The target is adenosylcobinamide kinase.

Target sequence: MIIFVTGGARSGKSDFAQDLAEQKKGKRLFVATAQAFDREMEVRIQKHREKRGDRWDTLEEPIALGNALRSVGDAYETVLIDCFTLWMSNLLMSFPEQSERRGEIIDDFFSSIDDFRGTLIVTSNEVGQGIVPDNKLARIYRDQLGFLNQRMAKRSDQVYVLFSGIPVTIKG

Starting nanobody, numbered sequentially along its chain: EVQLVESGGGLVQAGGSLRLSCAASGSISIYDILGWYRQAPGKQRVVVASIYGRNITDYSNSVKGRFTISRDNAKNTVYLQMNSLKPEDTAVYYCWLFKFGLGDYWGQGTQVTVSS

Here is the predicted structure of the unmutated complex.
Amino acid sequence: MIIFVTGGARSGKSDFAQDLAEQKKGKRLFVATAQAFDREMEVRIQKHREKRGDRWDTLEEPIALGNALRSVGDAYETVLIDCFTLWMSNLLMSFPEQSERRGEIIDDFFSSIDDFRGTLIVTSNEVGQGIVPDNKLARIYRDQLGFLNQRMAKRSDQVYVLFSGIPVTIKG
Amino acid sequence: EVQLVESGGGLVQAGGSLRLSCAASGSISIYDILGWYRQAPGKQRVVVASIYGRNITDYSNSVKGRFTISRDNAKNTVYLQMNSLKPEDTAVYYCWLFKFGLGDYWGQGTQVTVSS
């Protein structure tokens, strides 16, 4: 089962995705793509980990999501990846001039989904509805995340969009 | 809400240098895109320089090699070092912050005037 959860900032998508996972029985893995590059992010990552408590295991993987998903094997009934938004940011920061290499890492992740037998839930931000600034770096990010989101939605069995904490099913 | 306040503008002769600073009221993350735009009288606001992460930069062709954007996340500040200034660099310079998922924020602007 592949579930994709989208929405804007403060839409409730992370809480909704976690609630979906907590309705499933068995072991749960939270895959965090955020990197602790600064103290504010480090504190936020730790607070989120503490809030989840012992109901979840946590794996921090900012880049190689395909490797991460393969490494879980049959150990987890449910895996939640939070989020594609920061994953795309990490790829662009790590490989800014290497679009082919970013593509290979993304392709590898989608290949890993084919072998996963549990429930996979992925969160991301919805893009493309607001005024786009005339800025090359922002446009590259929006376009890359937009393409990634489209690919994930096509591969998913269910897709939700969150508006003000209210989920709308748009696929499945 | 993030507020951006520019400083360091002023009057300078051609060939001179200025350093603009932009202080943010909230935290600046390595995941944010920061930039400088400028607006000459009667013209549209255009990008001058952008920075993403620690060192991913982009410059307009008119300022490459003369201007340098940098950031200090511990101070919530972004800088524009402007060297070899020309009269055509005369504009109001705006600080810009793009936060993924939230959108963008603009400063009020600081005037830079380059005399020949």

All structures and binding changes here are computational predictions, not measurements.

## Design 1: Ile30→Leu, Tyr31→Phe

Both substitutions are in the binder's CDR1. Ile30 rests on target Phe37, while Tyr31 lies against target Met41, Leu86, Ser89 and Met93 and hydrogen-bonds to Asn90 and the Gln35 backbone.

Predicted effect on binding: probable impairment. Leu30 keeps its contact, but Phe31 loses both hydrogen bonds and target Met93, making the missing hydroxyl the likely cost. The starting design remains the incumbent.

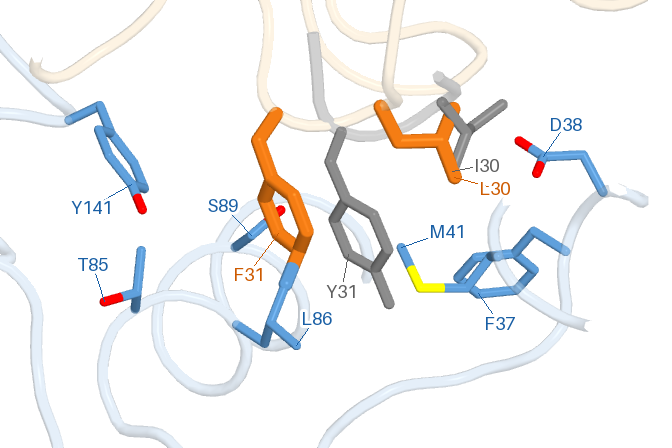
Tyr31→Phe and Ile30→Leu near target Phe37, Met41, Leu86 and Ser89, with old side chains gray, new ones orange and target residues blue. Throughout, dashed lines are the polar contacts of just the one model drawn; a bond that most other predictions lack is treated as absent in the text.

## Design 2: Ser50→His, Arg54→Gln

In CDR2, Ser50 hydrogen-bonds to target Asn135 and sits against Leu137. Binder Arg54 only grazes target Phe37.

Carrying this pair, the binder is expected to attach far less firmly. No reliable complex emerges, so contacts cannot explain the result, though histidine may be too large for the serine's space.

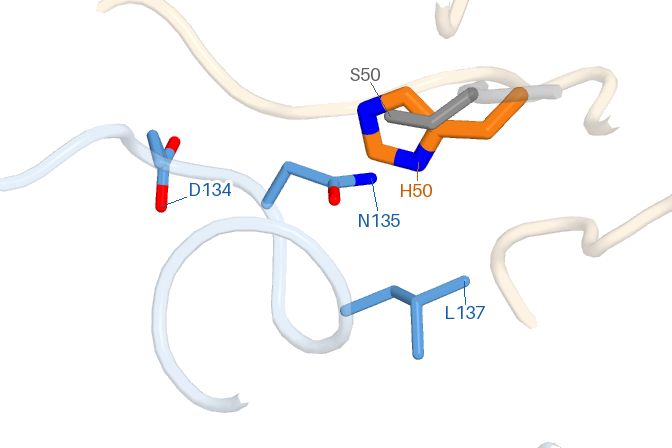
Ser50→His beside target Asp134, Asn135 and Leu137.

## Design 3: Tyr52→Trp, Asp104→Tyr

Tyr52 in CDR2 touches target Met93 and hydrogen-bonds to the side chain and backbone of Ser89. Asp104 in CDR3 brushes target Pro133.

I'd call this a heavy loser for predicted binding. Trp52 spreads over target Ser89, Leu92, Met93 and Tyr141, and Tyr104 meets target Val132 and Pro133, but binder Ser50 loses its hold on target Asn135 and Leu137. Either larger side chain could be unseating the binder.

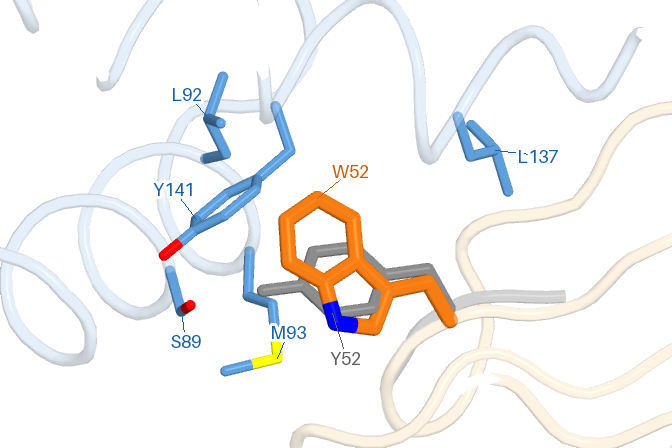
Tyr52→Trp among target Ser89, Leu92, Met93 and Tyr141.

## Design 4: Tyr31→Val, Leu102→Ile

Binder Tyr31 links the target's Gln35 loop to the helix bearing Asn90. Leu102 in CDR3 leans on target Ala9.

The modelled verdict: probably weaker binding. Ile102 still meets target Ala9, while Val31 retains only target Leu86, and CDR2 packing shifts. Valine seems too short to span this site and has no side-chain hydrogen bond to offer.

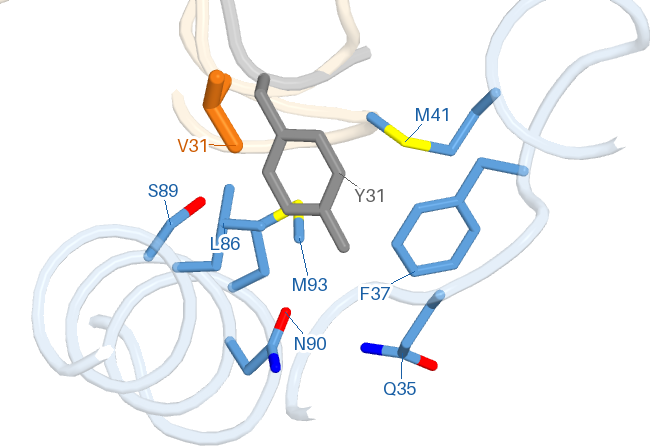
Tyr31→Val with target Gln35, Met41, Leu86 and Asn90.

## Design 5: Tyr52→Asn, Asp104→Phe

These substitutions replace the CDR2 ring that contacts target Ser89 and Met93, and the CDR3 acid at the edge of target Pro133.

With both, the binder is predicted to hold much less firmly, and it cannot be placed with confidence. Asparagine may offer the target helix too little hydrophobic surface, although an aromatic at binder position 104 is also a suspect, as in design 3.

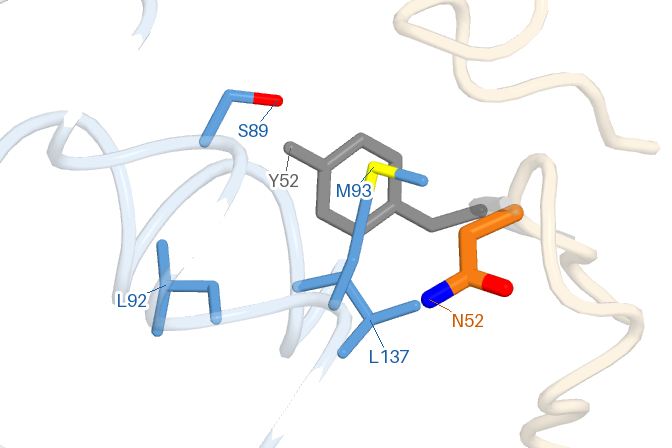
Tyr52→Asn near target Ser89, Leu92 and Met93.

## Design 6: Gly101→Ser, Asp104→Ser

In CDR3, Gly101 makes a backbone-to-backbone hydrogen bond with target Ala9, and Asp104 hardly reaches target Pro133.

I'd call the pair neutral for predicted binding, and the incumbent stays. Ser101 trades the hydrogen bond for packing against target Ala9, Ser104 remains peripheral, and binder Ser27 gains packing with target Glu40. Both substituted positions appear to tolerate a small polar residue.

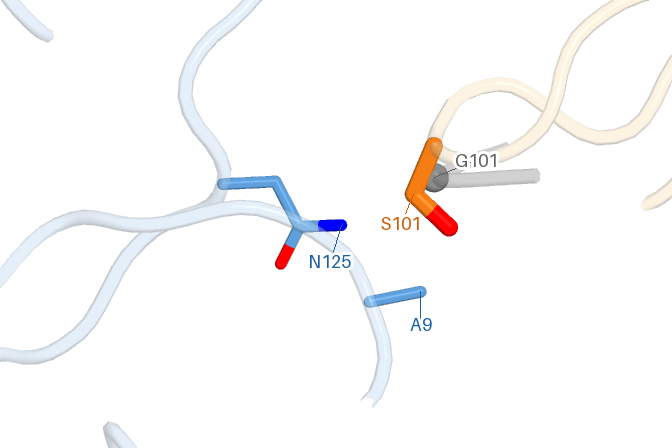
Gly101→Ser beside target Ala9 and Asn125.

## Design 7: Ile30→Leu, Tyr31→Arg

Binder Ile30 contacts target Phe37, and the neighbouring tyrosine supplies CDR1's hydrogen bonds to target Gln35 and Asn90.

Computed effect on binding: probable improvement. Leu30 stays on target Phe37. Arg31 lies along target Phe37, Asp38 and Leu86, forms a salt bridge with Asp38, and hydrogen-bonds to Ser89 and Asn90. Binder Ser27 loses its bond to target Glu40, and binder Tyr52 its packing against target Ser89.

Design 1 also has Leu30, so the advantage over that design belongs to arginine, probably because its long stem packs while its charged tip reaches several polar partners. Both substitutions enter the incumbent.

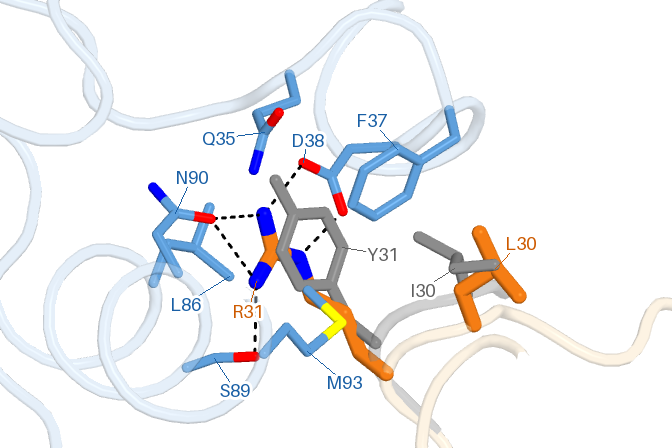
Tyr31→Arg and Ile30→Leu with target Phe37, Asp38, Ser89 and Asn90.

## Design 8: Trp96→Tyr, Leu102→Asp

In the incumbent's CDR3, Trp96 covers target Pro133 and Asn135, while Leu102 skims target Ala9 and Arg10.

So substituted, the binder is expected to attach less firmly. Tyr96 scarcely reaches the tryptophan's partners and Asp102 has no lasting contact. These losses seem to outweigh new packing of binder Phe100 against target Leu86 and Ser89.

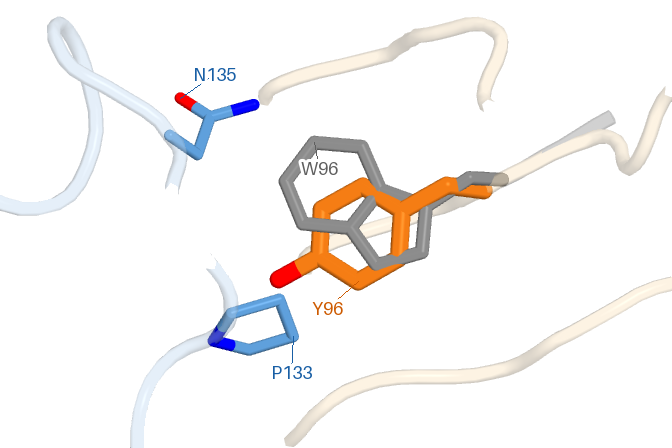
Trp96→Tyr next to target Pro133 and Asn135.

## Design 9: Leu30→Trp, Ser50→Thr

Leu30 in CDR1 sits on target Phe37, and Ser50 in CDR2 engages target Asn135 and Leu137.

I'd call this a loser by a wide margin in modelled binding. Trp30 keeps target Phe37, and Thr50 keeps the bond to target Asn135 but leaves Leu137. Elsewhere contacts rearrange, with binder Tyr52 losing its bond to target Ser89 and binder Ile56 leaving target Met93. Added bulk at either position may shift the binder.

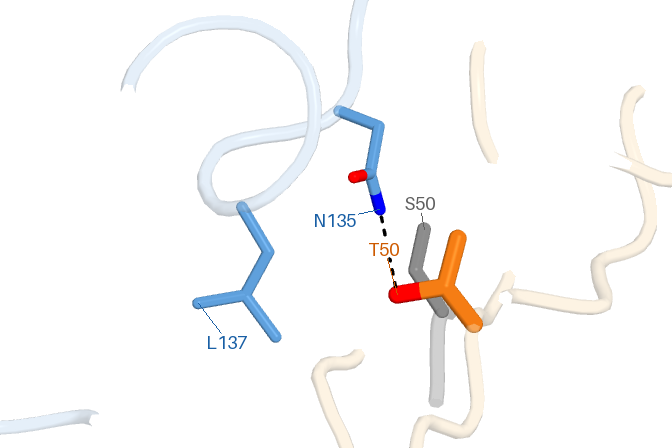
Ser50→Thr beside target Asn135 and Leu137.

## Design 10: Arg31→Ser, Phe100→Thr

Binder Arg31 ties together target Asp38, Ser89 and Asn90. Phe100 in CDR3 rests against target Tyr141.

The binding forecast: probable impairment. Thr100 still meets target Tyr141, but Ser31 only brushes target Phe37, Ser89 and Met93. Losing arginine's polar network is the likelier cause, though the substitutions are not tested apart.

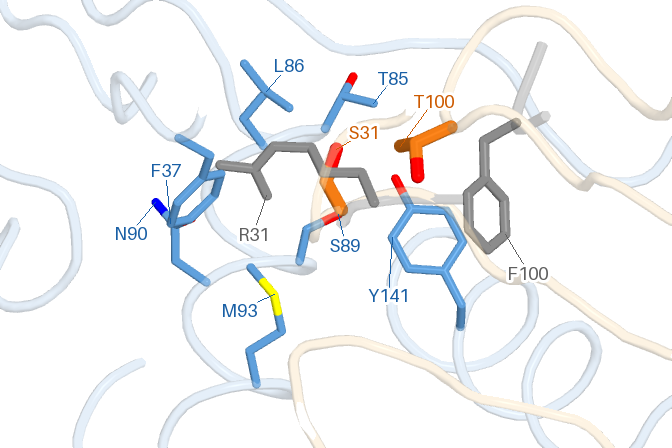
Arg31→Ser and Phe100→Thr with target Phe37, Ser89, Asn90 and Tyr141.

## Design 11: Arg31→Ile, Asp58→Trp

Binder Arg31 forms a salt bridge with target Asp38. Asp58 in CDR2 forms another with target Lys136 and touches Leu137.

Carrying these replacements, the binder is predicted to attach far more weakly. There is no dependable bound structure to inspect, but swapping both charged partners for hydrophobic groups is a plausible cause.

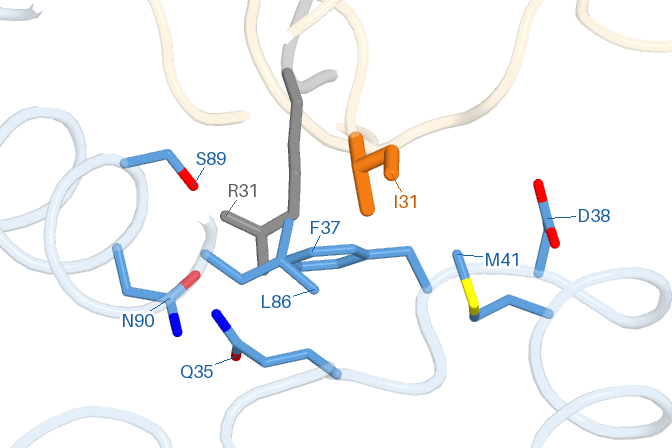
Arg31→Ile near target Phe37, Asp38, Ser89 and Asn90.

## Design 12: Tyr52→Phe, Phe100→Leu

Binder Tyr52 hydrogen-bonds to target Ser89 and touches Met93, while binder Phe100 contacts target Tyr141.

I'd call this a winner for predicted binding, and both substitutions join the incumbent. Phe52 gives up the hydrogen bond and lies on target Leu92 and Met93. Leu100 reaches target Thr85 as well as Tyr141, though binder Trp96 leaves target Pro133. A better nonpolar fit to the helices may explain the gain, which neither substitution can claim alone.

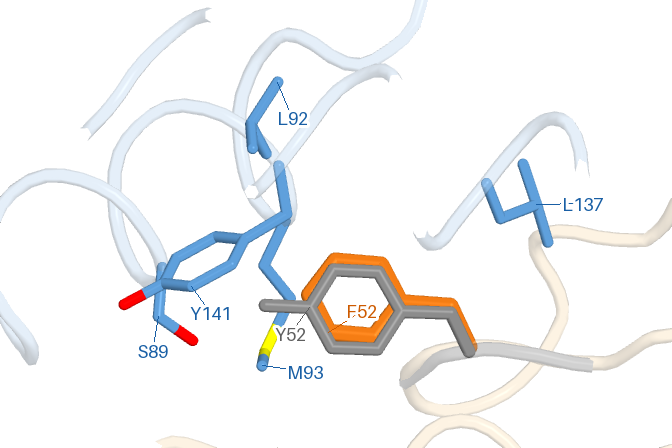
Tyr52→Phe among target Ser89, Leu92 and Met93.

## Design 13: Arg31→Tyr, Ile56→Val

Binder Arg31 now bonds to the target's Leu86 backbone as well as Asp38, Ser89 and Asn90. Ile56 in CDR2 contacts target Met93 and Pro96.

Predicted effect on binding: probably a wash, leaving the incumbent in place. Tyr31 packs broadly and regains its bonds to target Gln35 and Asn90, while Val56 keeps only target Pro96. Tyrosine looks like a workable alternative to arginine in this setting.

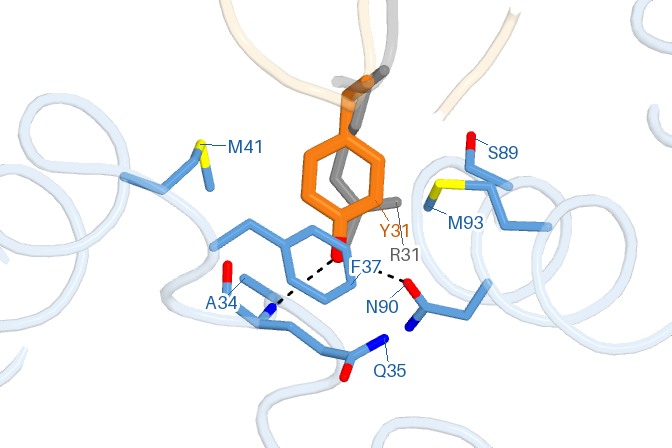
Arg31→Tyr with target Gln35, Phe37, Met41 and Asn90.

## Design 14: Arg31→Met, Ser50→Arg

Arg31 anchors CDR1 at target Asp38 and Asn90, and Ser50 holds CDR2 against target Asn135 and Leu137.

With this pair, the binder is expected to attach much less firmly. No convincing placement is found. Methionine cannot reproduce arginine's polar bonds and Arg50 may crowd the interface, but both explanations are conjecture.

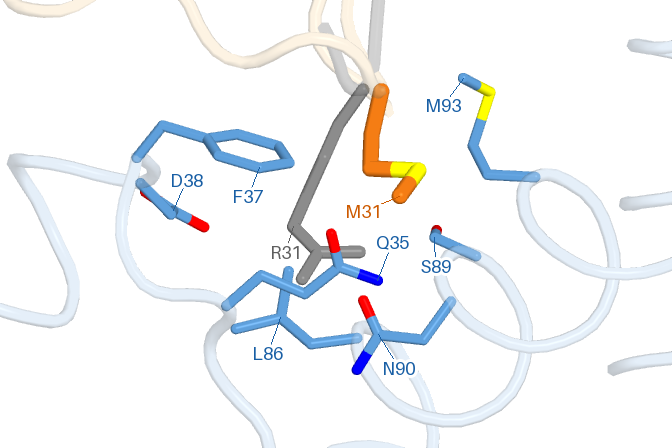
Arg31→Met near target Asp38, Leu86, Ser89 and Asn90.

## Design 15: Arg31→Lys, Phe98→Pro

Binder Arg31 pairs with target Asp38 and bonds to the nearby helix. Phe98 in CDR3 lies against target Val132, Ala138 and Arg142.

I'd call this a major loser for computed binding. Lys31 touches target Phe37, Ser89 and Met93 without a salt bridge or hydrogen bonds, and Pro98 makes no stable contact. The binder's framework Tyr37 also loses its bond to target Asn135. Positive charge alone may not replace arginine, and proline may distort CDR3.

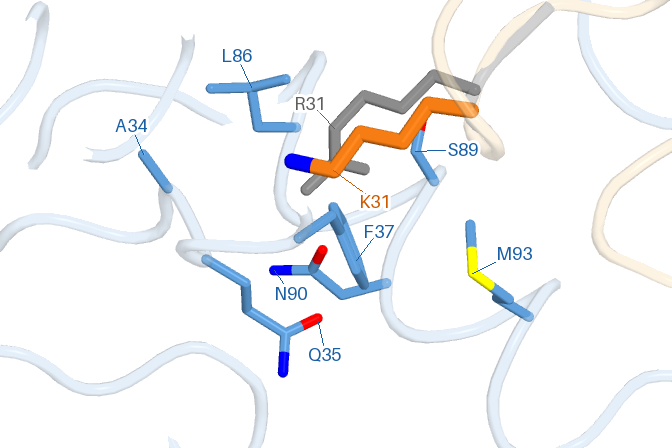
Arg31→Lys among target Phe37, Ser89, Asn90 and Met93.

## Design 16: Ile51→Phe, Asp58→Gln

In CDR2, Ile51 makes glancing contact with target Leu137, and Asp58 sits against target Lys136 and Leu137.

The modelled result for binding: probable impairment. Gln58 keeps both contacts, but Phe51 finds no steady partner. Binder Ser50 leaves target Leu137, and binder Leu102 leaves target Ala9. The larger ring may disturb CDR2, or the target lysine may prefer an acidic neighbour.

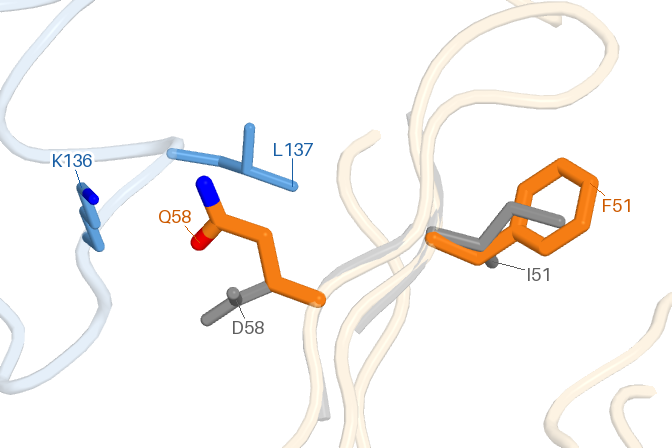
Asp58→Gln and Ile51→Phe beside target Lys136 and Leu137.

## Design 17: Phe98→Leu, Leu100→Val

In CDR3, Phe98 contacts target Val132, Ala138 and Arg142, and Leu100 spans target Thr85 and Tyr141.

Carrying both, the binder is predicted to attach less firmly. Leu98 just grazes target Ala138, and Val100 retains only target Tyr141. Binder Gly101 gains a backbone bond to target Asn125, but binder Tyr37 loses its bond to target Asp134. The smaller side chains probably underfill this surface.

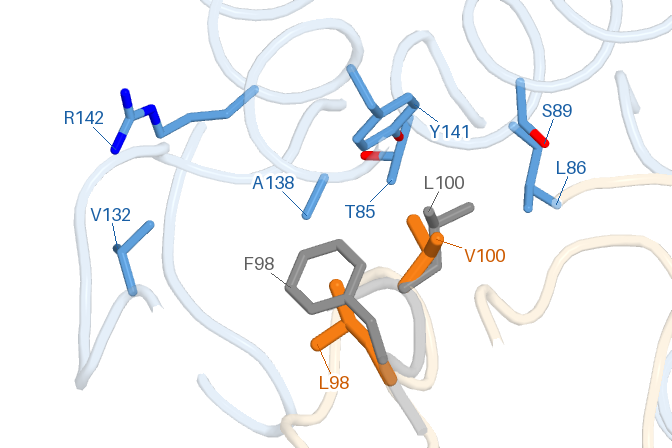
Leu100→Val and Phe98→Leu with target Thr85, Val132, Ala138 and Tyr141.

## Design 18: Gly101→Asp, Gly103→Glu

In CDR3, Gly101 lightly touches target Ala9 and Asn125, while Gly103 has no consistent partner.

I'd call these a winner for predicted binding, and both enter the incumbent. Asp101 rests on target Ala9, while Glu103 finds no steady contact. Binder Leu100 gains target Ser89 and a backbone hydrogen bond to Tyr141, and binder Leu102 moves from target Ala9 to Val127. Binder Arg31 loses its bond to target Leu86. Neither acid forms a salt bridge with the target, so replacing flexible glycines may help by reshaping the loop.

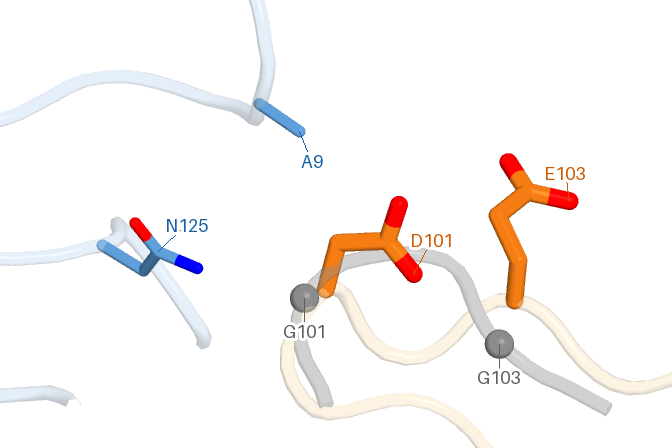
Gly101→Asp and Gly103→Glu with target Ala9 and Asn125.

## What the predictions favor

Design 18 is the best overall, with a confidently modelled interface and far better predicted binding than the start. It carries Ile30→Leu, Tyr31→Arg, Tyr52→Phe, Phe100→Leu, Gly101→Asp and Gly103→Glu.

Final sequence: EVQLVESGGGLVQAGGSLRLSCAASGSISLRDILGWYRQAPGKQRVVVASIFGRNITDYSNSVKGRFTISRDNAKNTVYLQMNSLKPEDTAVYYCWLFKLDLEDYWGQGTQVTVSS

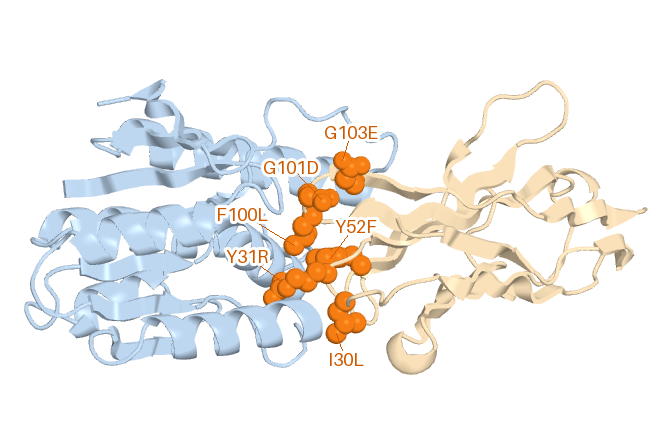
The final complex, with the target pale blue, the binder pale orange and side chains that differ from the start as orange spheres.

At binder position 31, the predictions favor a long side chain that both packs and hydrogen-bonds to target Asn90: arginine, which also reaches target Asp38, or tyrosine. Around it they favor hydrophobic cover, with Leu30 on target Phe37, Phe52 on target Leu92 and Met93, and Leu100 on target Thr85 and Tyr141.

Along the target stretch from Asp134 to Ala138, they favor keeping the binder's aromatic Tyr37, Trp96 and Phe98, small polar Ser50 and acidic Asp58. In CDR3, they prefer Asp101 and Glu103 together over the glycines.

Because substitutions come in pairs, individual warnings are tentative. The predictions discourage short or purely hydrophobic residues at binder position 31, anything larger than serine at 50, tryptophan or asparagine at 52, smaller residues at 96 or 98, and aromatics at 104.